Mutations in a nanobody designed against a PemK/MazF toxin

The target is a bacterial PemK/MazF family toxin from a type II toxin-antitoxin system.

Target sequence: MPSTTTYEFGNVLLVPFPLSDQSTNKKRPAVVISSGAYHQAHPDLILIAVTSQISTPRFGDLIIQDWQSAGLLKASMIKPAITTIEQKLVIRKLGTLQSSDQQDLHQLLQTILGI

Starting nanobody (VHH) sequence: QVQLQESGGGLVQPGSSLRLSCAASGFNFKNYFMHWVRQAPGKGPEWVSSISSDDGTTNYATSVKGRFSISRDNPSKTLYLQMNSLRPEDSAVYYCARFSFVTGGGLMGPGDYRGQGTQVTVSS

Co-folded model of the target and the binder:
């Protein structure tokens, strides 16, 4: 029997996430922005991209203040690249954003999604 | 209340060095990414450098990389910017900042913190 894995808003996952980069490996950290209720009703996750490339912050970027407690290995930021993948494609769960970083992510989404 | 106070600016000749300091209070300084941002008259804010909360990872704007060095001293809650080989285009008000994201108004939107700034003027 396959194991039941549940995901929640703020989970940090390793996924095959196609960002604008042309890396052939295409394994990227990403943060779950869909709700648990959505995951119970659908086979998909809605994710926002994470990068360790922190050079020039641009509109829609979010610095993850406590990246280490979230299970990331390097200082990282969230990029406004949103996609969906099937839950079965998750490579592994890295951790969960701390509450203050989740609050910042809520505000980022309100800013970039027009809601 | 969060407070940030910059110092160390001045009028210098091209090629000179300056060290900026930023005294922080009112928050757990060691837990936050800290930034230097600069703003020349009539221009929008420009990100200069960042330093992480834990491992001291640093990042720099291309225009200052190799000339500027960001550092922090967590026990004294102080952020630094060592500026070497200064150029006239480095002239600006320099701000020490704490922010997580960039808004539509550019850097330093609502919920962000910065000090009053320190003027750096590089002229021959």
């Amino acid at each position: 029997m396959p194991s039941t894995t549940t995901y929640e808003f703020g989970n940090v996952l390793l996924v095959p996430f196609p960002l604008s980069d042309q890396s052939t490996n295409k394994k990227r950290p990403a943060v779950v922005i869909s709700s648990g209720a959505y995951h119970q009703a659908h086979p998909d996750l809605i994710l926002i991209a994470v990068t360790s490339q922190i050079s020039t912050p641009r509109f829609g970027d979010l610095i993850i203040q406590d990246w280490q407690s979230a299970g990331l290995l390097k200082a990282s930021m969230i990029k406004p690249a949103i996609t969906t993948i099937e839950q079965k494609l998750v490579i592994r769960k890295l951790g969960t954003l701390q509450s203050s970083d989740q609050q910042d992510l809520h505000q980022l989404l309100q800013t970039i999604l027009g809601i | 209340q969060v407070q940030l106070q910059e110092s160390g600016g001045g009028l210098v000749q091209p090629g000179s060095s300056l060290r900026l300091s930023c005294a922080a209070s009112g928050f757990n300084f060691k837990n936050y990414f800290m930034h230097w941002v600069r703003q020349a008259p009539g221009k929008g804010p420009e990100w200069v450098s960042s330093i992480s909360s834990d491992d001291g990872t640093t990042n720099y704007a291309t225009s200052v990389k190799g000339r500027f060095s960001i550092s922090r001293d967590n026990p004294s809650k102080t952020l630094y910017l060592q500026m070497n080989s200064l150029r006239p285009e480095d002239s600006a008000v320099y701000y020490c900042a704490r922010f997580s994201f960039v808004t539509g108004g550019g850097l330093m939107g609502p919920g962000d913190y910065r000090g009053q700034g320190t003027q750096v003027t590089v002229s021959s």

The site comprises the target's loop from Ile54 to Gln65, loop residue Ala75, and the helical residues Trp67, Gln68, Asp104, Gln107, Leu108 and Thr111. Numbering is sequential along each chain and follows no antibody scheme. All structures and outcomes here come from computation, not from experiment.

Each mutant is built on and compared with the reference, the best design so far. Initially this is the starting nanobody, which cannot be placed reliably on the toxin.

1. Phe33Trp enlarges an aromatic ring in CDR1, the binder's first recognition loop, and Asp54Ile removes a charge from CDR2. Neither original residue has assignable contacts. For binding, is this mutant an upgrade or a downgrade? Prediction: Neither; a sideways move, so the reference stays. Trp33 lies against target Ile54, Ile63, Gln65 and Ala75, with a backbone hydrogen bond to Gln65, while binder Ile54 meets target Asp66, Trp67 and Gln68. These contacts bring no clear advantage.

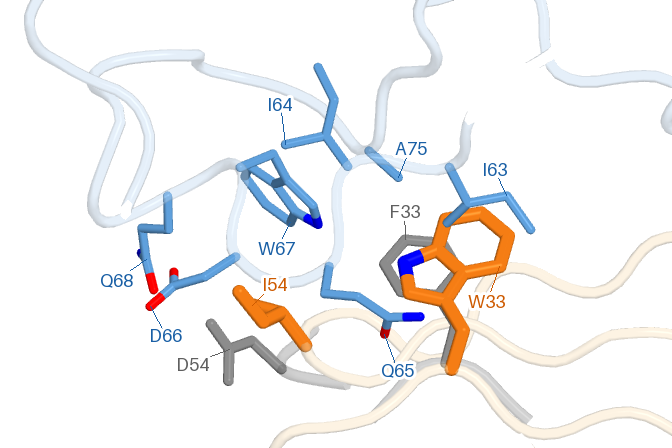
Phe33Trp and Asp54Ile, with old side chains in gray, new ones in orange, and target residues including Ile63, Gln65 and Trp67 in blue. Each close-up shows one of several predicted models, with close polar atoms joined by dashes; only those that persist from model to model count as bonds in the text.

2. Phe33Leu replaces the same ring with a smaller aliphatic side chain. Does it improve complementarity with the target? Prediction: No, binding worsens. With no reliable structure for either complex, the cause is uncertain, though this position may prefer an aromatic ring.

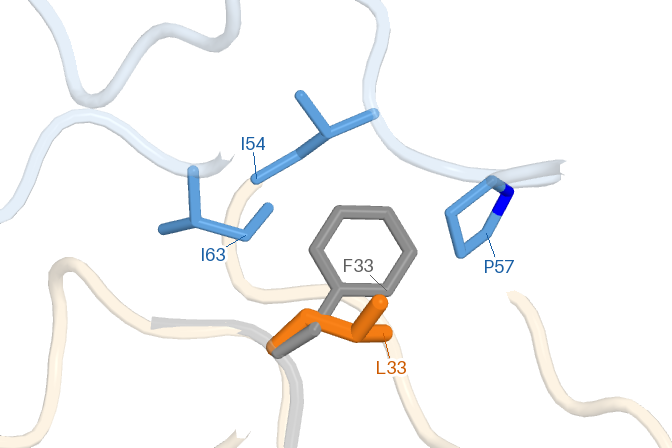
Phe33Leu near target Ile54, Pro57 and Ile63, with the reference overlaid on the mutant's pose.

3. His35Leu in CDR1 and Asp54Met in CDR2 make two polar positions hydrophobic. The old residues' partners are unknown. Is there any binding benefit? Prediction: None; the pair is a liability. The mutant's placement is also uncertain, so contacts cannot explain the decline.

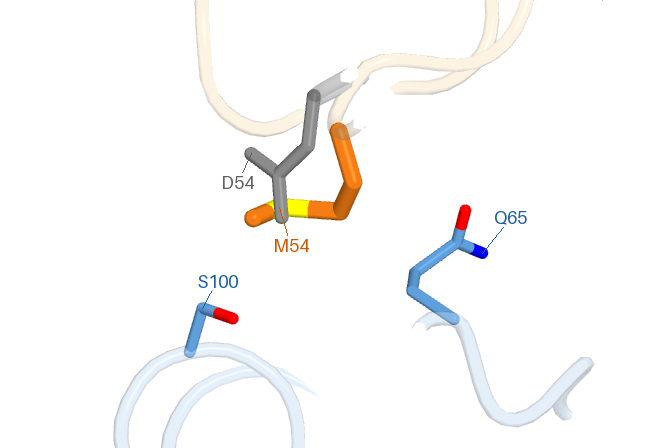
Asp54Met near target Gln65 and Ser100, with the reference overlaid on the mutant's pose.

4. Phe33Leu returns with Val102Thr, which introduces a hydroxyl into CDR3, again without known starting contacts. Do they make the association less stable? Prediction: Yes, it becomes less stable. No dependable binding mode emerges. Phe33Leu is unfavorable by itself, so the threonine need not be responsible.

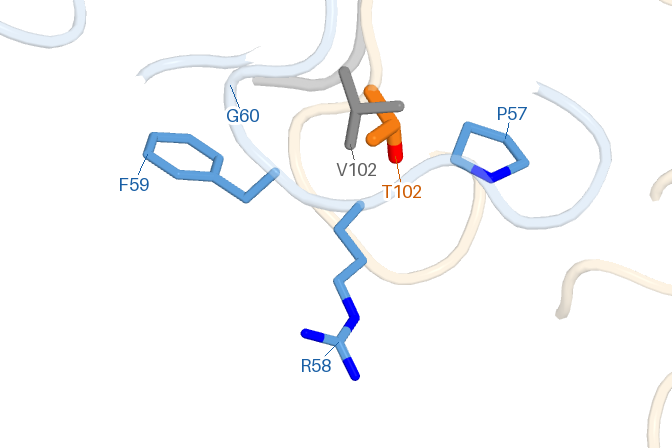
Val102Thr beside target Pro57, Arg58, Phe59 and Gly60.

5. Asp112Ser exchanges an acid late in CDR3, its contacts undefined, for a small neutral residue. Is this an upgrade or a downgrade for binding? Prediction: A large upgrade, and the mutant becomes the reference. The nanobody now has a well-defined placement, yet Ser112 makes no lasting target contact. The effect is probably indirect, perhaps through the conformation of CDR3 or the removal of negative charge.

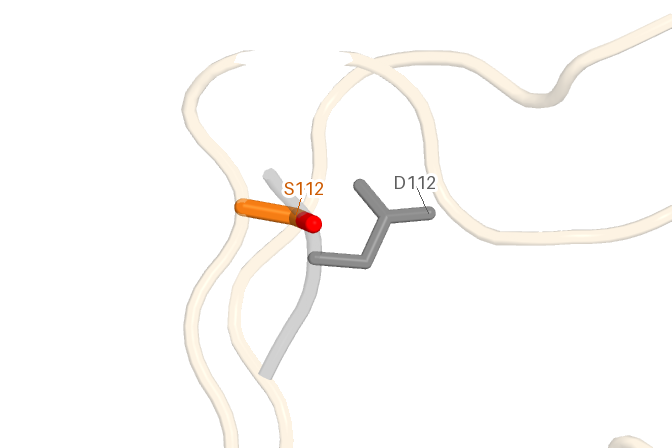
Asp112Ser, with no target residue close enough to be drawn.

6. Asp55Gly removes a CDR2 side chain that grazes target Ala75, and Thr103Ile enlarges a CDR3 residue that brushes target Phe59. Do they improve complementarity? Prediction: Yes, binding improves, and both are carried forward. Gly55 has no persistent partner, while Ile103 lightly touches target Phe59 and Thr111. Binder Phe33 gains packing against target Gln65 and Trp67, and binder Val102 against target Pro57, although binder Phe101 leaves target Asp104. A more flexible CDR2 or a more hydrophobic CDR3 may help the loops settle.

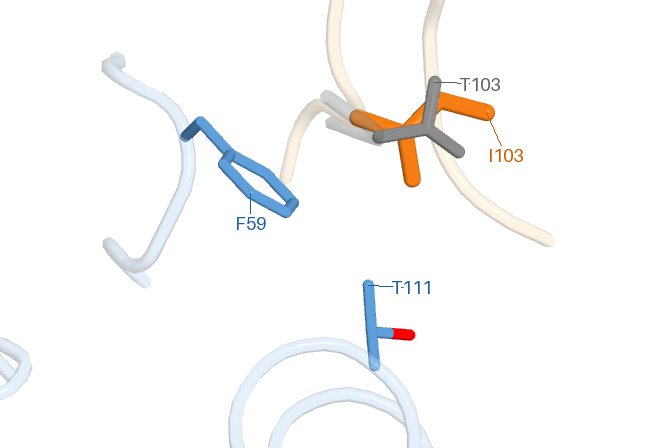
Thr103Ile with target Phe59 and Thr111.

7. Asn59Asp alters a CDR2 residue that hydrogen-bonds to the backbone of target Ile54 and rests on Ser55. Phe99Ser alters a CDR3 residue that covers target Pro57 and makes a backbone hydrogen bond to Gln65. Any binding benefit? Prediction: None; they are a serious liability. The complex is no longer well defined. Aspartate lacks the amide's hydrogen-bond donor and serine lacks the ring, so either could be responsible.

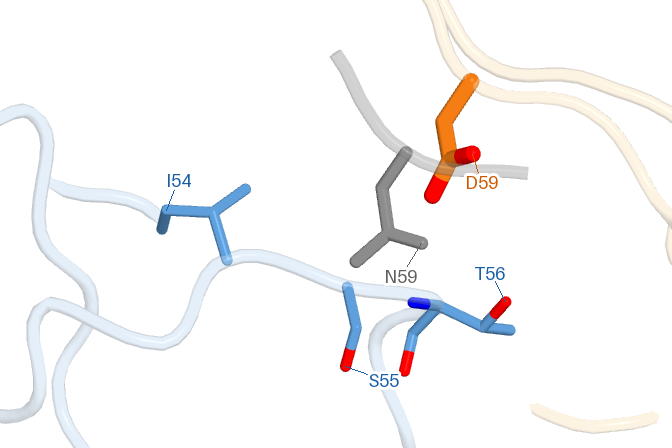
Asn59Asp beside target Ile54, Ser55 and Thr56.

8. Phe99Ile alone replaces the ring on target Pro57 with a branched hydrophobic group. Does it make the association less stable? Prediction: Yes, far less stable. No reliable placement remains. Aromatic faces stack well on proline, which suggests that hydrophobicity alone is insufficient here.

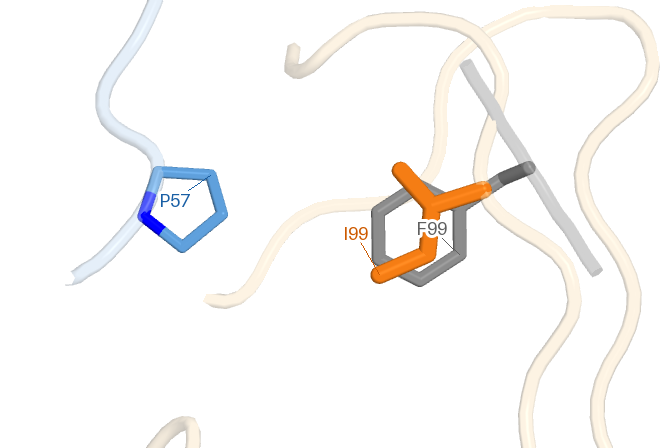
Phe99Ile next to target Pro57.

9. Phe33Thr shrinks a residue that now contacts target Ile54, Ile63, Gln65, Trp67 and Ala75. Ser53Thr adds a methyl to one that skims target Gln65 and Trp67. Is the mutant an upgrade or a downgrade? Prediction: A large downgrade. Its contacts cannot be assigned. Losing the broad ring is a plausible cause, consistent with Phe33Leu, but Ser53Thr may contribute.

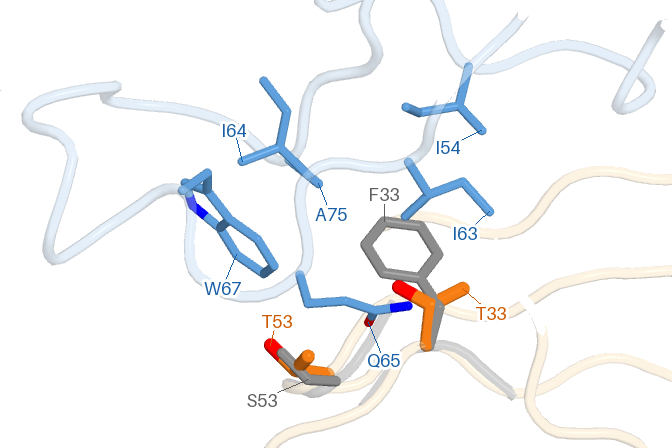
Phe33Thr and Ser53Thr overlaid on the reference pose, near target Ile54, Ile63, Gln65, Trp67 and Ala75.

10. Asn31Ala trims a CDR1 residue in slight contact with target Gln65, and Thr57Leu enlarges a CDR2 residue resting on target Ile54. Do they improve complementarity? Prediction: No, binding worsens greatly. Both positions keep their partners, and binder Asn59, Phe101 and Ile103 gain contacts with target Thr56, Asp104 and Thr111, respectively. However, binder Phe33 loses its packing against target Gln65, Trp67 and Ala75. The nanobody may shift in a way that costs more than it gains.

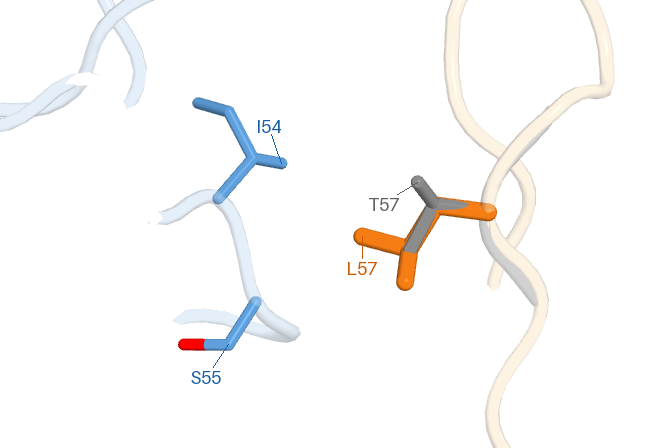
Thr57Leu near target Ile54 and Ser55, with the reference overlaid on the mutant's pose.

11. Ser52Lys puts a long cation where serine lies against target Trp67, and Gly104Asp puts an acid where glycine just reaches target Phe59. Any binding benefit? Prediction: None; the pair is a major liability. The binding mode becomes uncertain. Either position may lack room for a larger, charged group beside the target's aromatic ring.

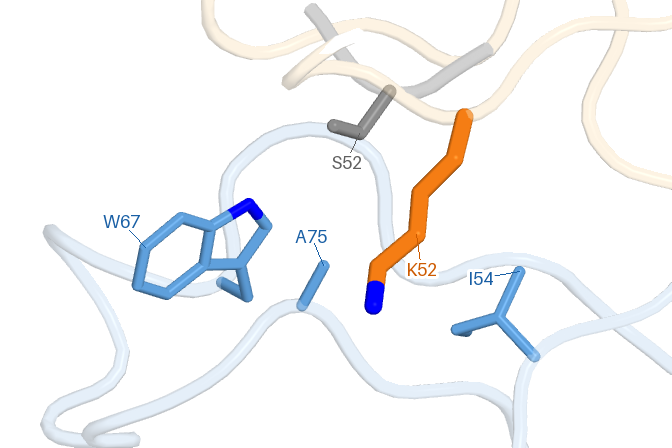
Ser52Lys with target Ile54, Trp67 and Ala75.

12. Phe33Val removes the ring contacting target Ile63 and Trp67. Ser100Gln lengthens a CDR3 serine that pairs backbone to backbone with target Ile63 and hydrogen-bonds to target Gln65 and Asp104. Does the association become less stable? Prediction: Yes, much less stable. There is no trustworthy pose to inspect. Valine probably covers less surface and glutamine may overshoot the serine's partners, but their effects cannot be separated.

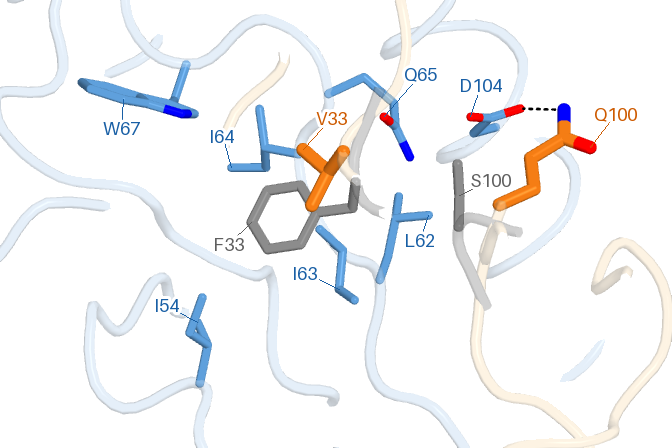
Phe33Val and Ser100Gln among target residues including Ile63, Gln65, Trp67 and Asp104.

13. Ser100Phe alone puts a ring in place of the serine bonded to target Ile63, Gln65 and Asp104. Does it improve complementarity? Prediction: No, binding worsens sharply. The nanobody loses its defined placement. As with glutamine, the likely difficulty is bulk in a tight polar spot, compounded here by a side chain that cannot replace the hydroxyl's hydrogen bonds.

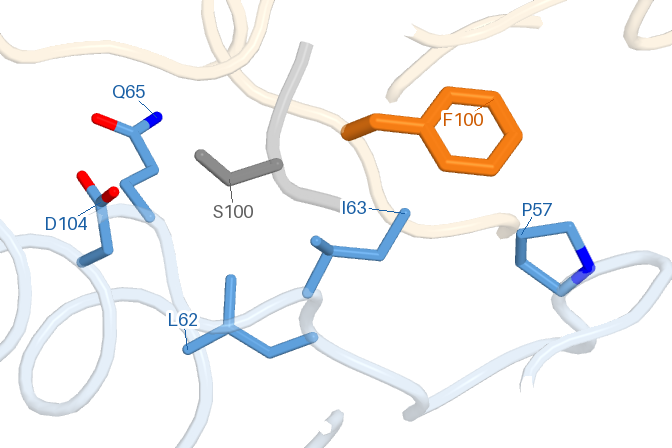
Ser100Phe with target Pro57, Leu62, Ile63, Gln65 and Asp104.

14. Phe33Ser takes the ring away from the target patch around Ile63 and Trp67, and His35Glu replaces a histidine at the edge of target Ile63. Any binding benefit? Prediction: None; they are a heavy liability. No credible pose results. A small polar residue and an acid probably suit this largely hydrophobic patch poorly, though their shares are unknown.

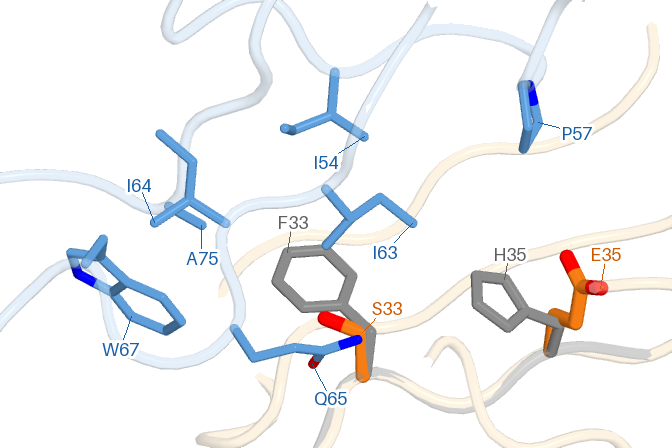
Phe33Ser and His35Glu overlaid on the reference pose, near target Ile54, Pro57, Ile63 and Trp67.

15. Phe33Ile and Ser52Ile install branched hydrophobic side chains at two positions that both contact target Trp67. Do they make the association less stable? Prediction: Yes, by a wide margin. The new contacts are unresolved. Isoleucine may be a poor substitute for a flat ring at position 33, too bulky at position 52, or both.

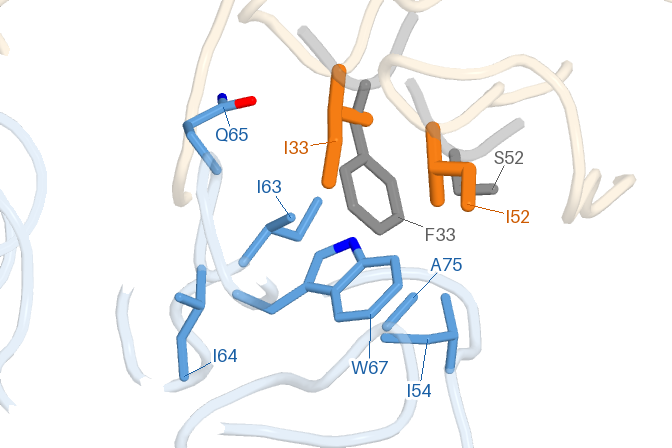
Phe33Ile and Ser52Ile near target Ile54, Ile63, Gln65, Trp67 and Ala75.

16. Tyr32Trp enlarges a CDR1 ring lying on target Gln65. Phe101Arg puts a charge where a CDR3 ring nestles against target Leu62, Gln107 and Leu108. Is this an upgrade or a downgrade? Prediction: A steep downgrade. The complex cannot be modelled with confidence. Burying arginine beside two leucines is probably costly, although the larger tryptophan could also interfere.

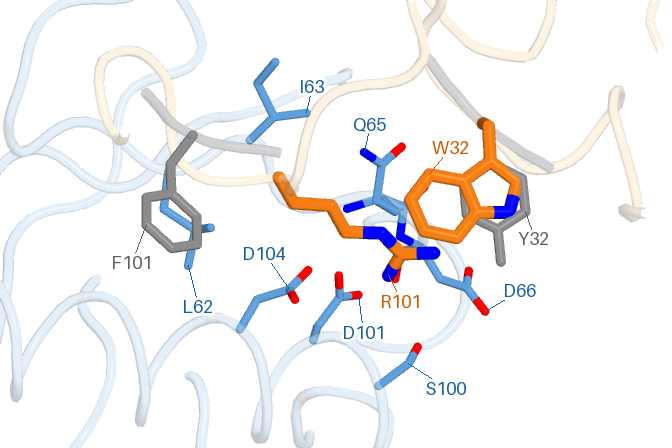
Phe101Arg and Tyr32Trp overlaid on the reference pose, near target Leu62, Gln65 and Asp104.

17. Asp54Glu adds one methylene to the binder acid resting on target Trp67. Does it improve complementarity? Prediction: No, binding worsens. Glu54 finds no consistent partner, binder Phe33 loses target Trp67 and Ala75, and binder framework residue Trp47 loses target Pro57. Since charge is unchanged, the extra length probably disturbs the fit.

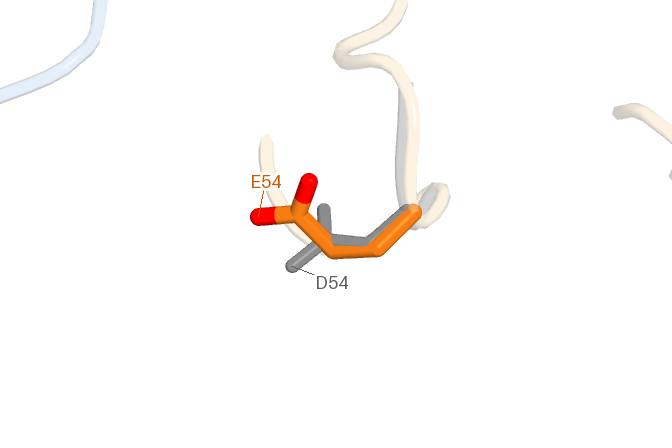
Asp54Glu with the reference overlaid on the mutant's pose and no target residue near enough to be drawn.

18. Asn31Ala returns, now with Tyr32Arg. The asparagine grazes target Gln65, and the tyrosine lies against it. Any binding benefit? Prediction: Yes, a benefit, and this mutant becomes the reference. Both positions keep those contacts, binder Ser100 adds packing against target Asp104, and binder Phe33 gives up target Ile54. Flexible arginine may suit this polar edge, but neither mutation is isolated. The alanine's acceptability here casts suspicion on Thr57Leu in mutant 10.

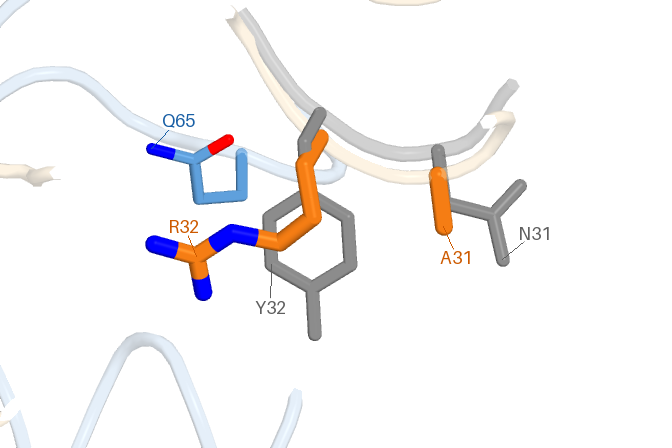
Tyr32Arg and Asn31Ala beside target Gln65.

19. Phe101Thr shrinks the residue against target Leu62, Gln107 and Leu108, and Val102Glu charges the one against target Pro57 and Arg58. Do they make the association less stable? Prediction: Yes, far less stable. No convincing pose remains. Any attraction between glutamate and target Arg58 seems unable to offset the likely loss of hydrophobic packing.

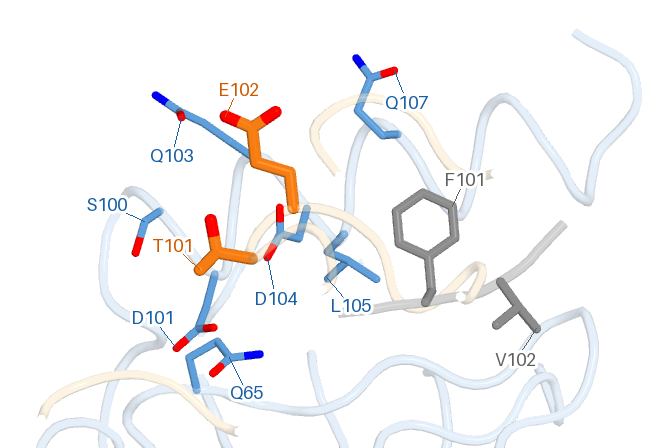
Phe101Thr and Val102Glu overlaid on the reference pose, near target Gln65, Asp104 and Gln107.

The best design overall is mutant 18, which carries Asn31Ala, Tyr32Arg, Asp55Gly, Thr103Ile and Asp112Ser. It has a confidently modelled interface and is predicted to bind far better than the start.

Final sequence: QVQLQESGGGLVQPGSSLRLSCAASGFNFKARFMHWVRQAPGKGPEWVSSISSDGGTTNYATSVKGRFSISRDNPSKTLYLQMNSLRPEDSAVYYCARFSFVIGGGLMGPGSYRGQGTQVTVSS

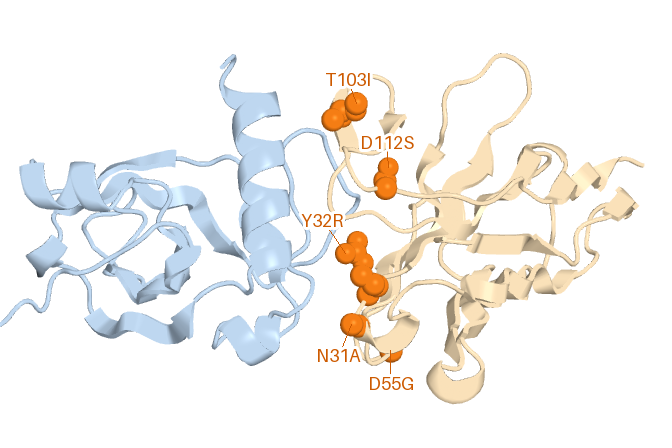
The whole final complex, with the target pale blue, the binder pale orange and side chains that differ from the start as orange spheres.

The predictions favor a binder that covers the target's loop with aromatic and hydrophobic groups. Binder Phe33 meets target Ile63, Gln65, Trp67 and Ala75, while binder Trp47, Phe99 and Val102 gather around target Pro57. Binder Phe101 sits against target Leu62 and Leu108, and binder Ile103 against target Phe59. Single mutations support the preference for rings at positions 33 and 99; at 101, the evidence comes only from pairs.

Compact polar residues complete the modelled fit. Binder Ser100 hydrogen-bonds to target Ile63, Gln65 and Asp104, binder Asn59 bonds to the backbone of target Ile54, and binder Asp54 suits target Trp67 better than glutamate does. The predictions also favor Ala31 with Arg32 beside target Gln65, Gly55 together with Ile103, and especially serine over aspartate at binder position 112, outside the interface.

They disfavor aliphatic or polar replacements for the binder's rings at 33 and 99 and added bulk at 100. Less certainly, they also argue against larger residues at 52 and 57 and polar or charged ones at 101 and 102.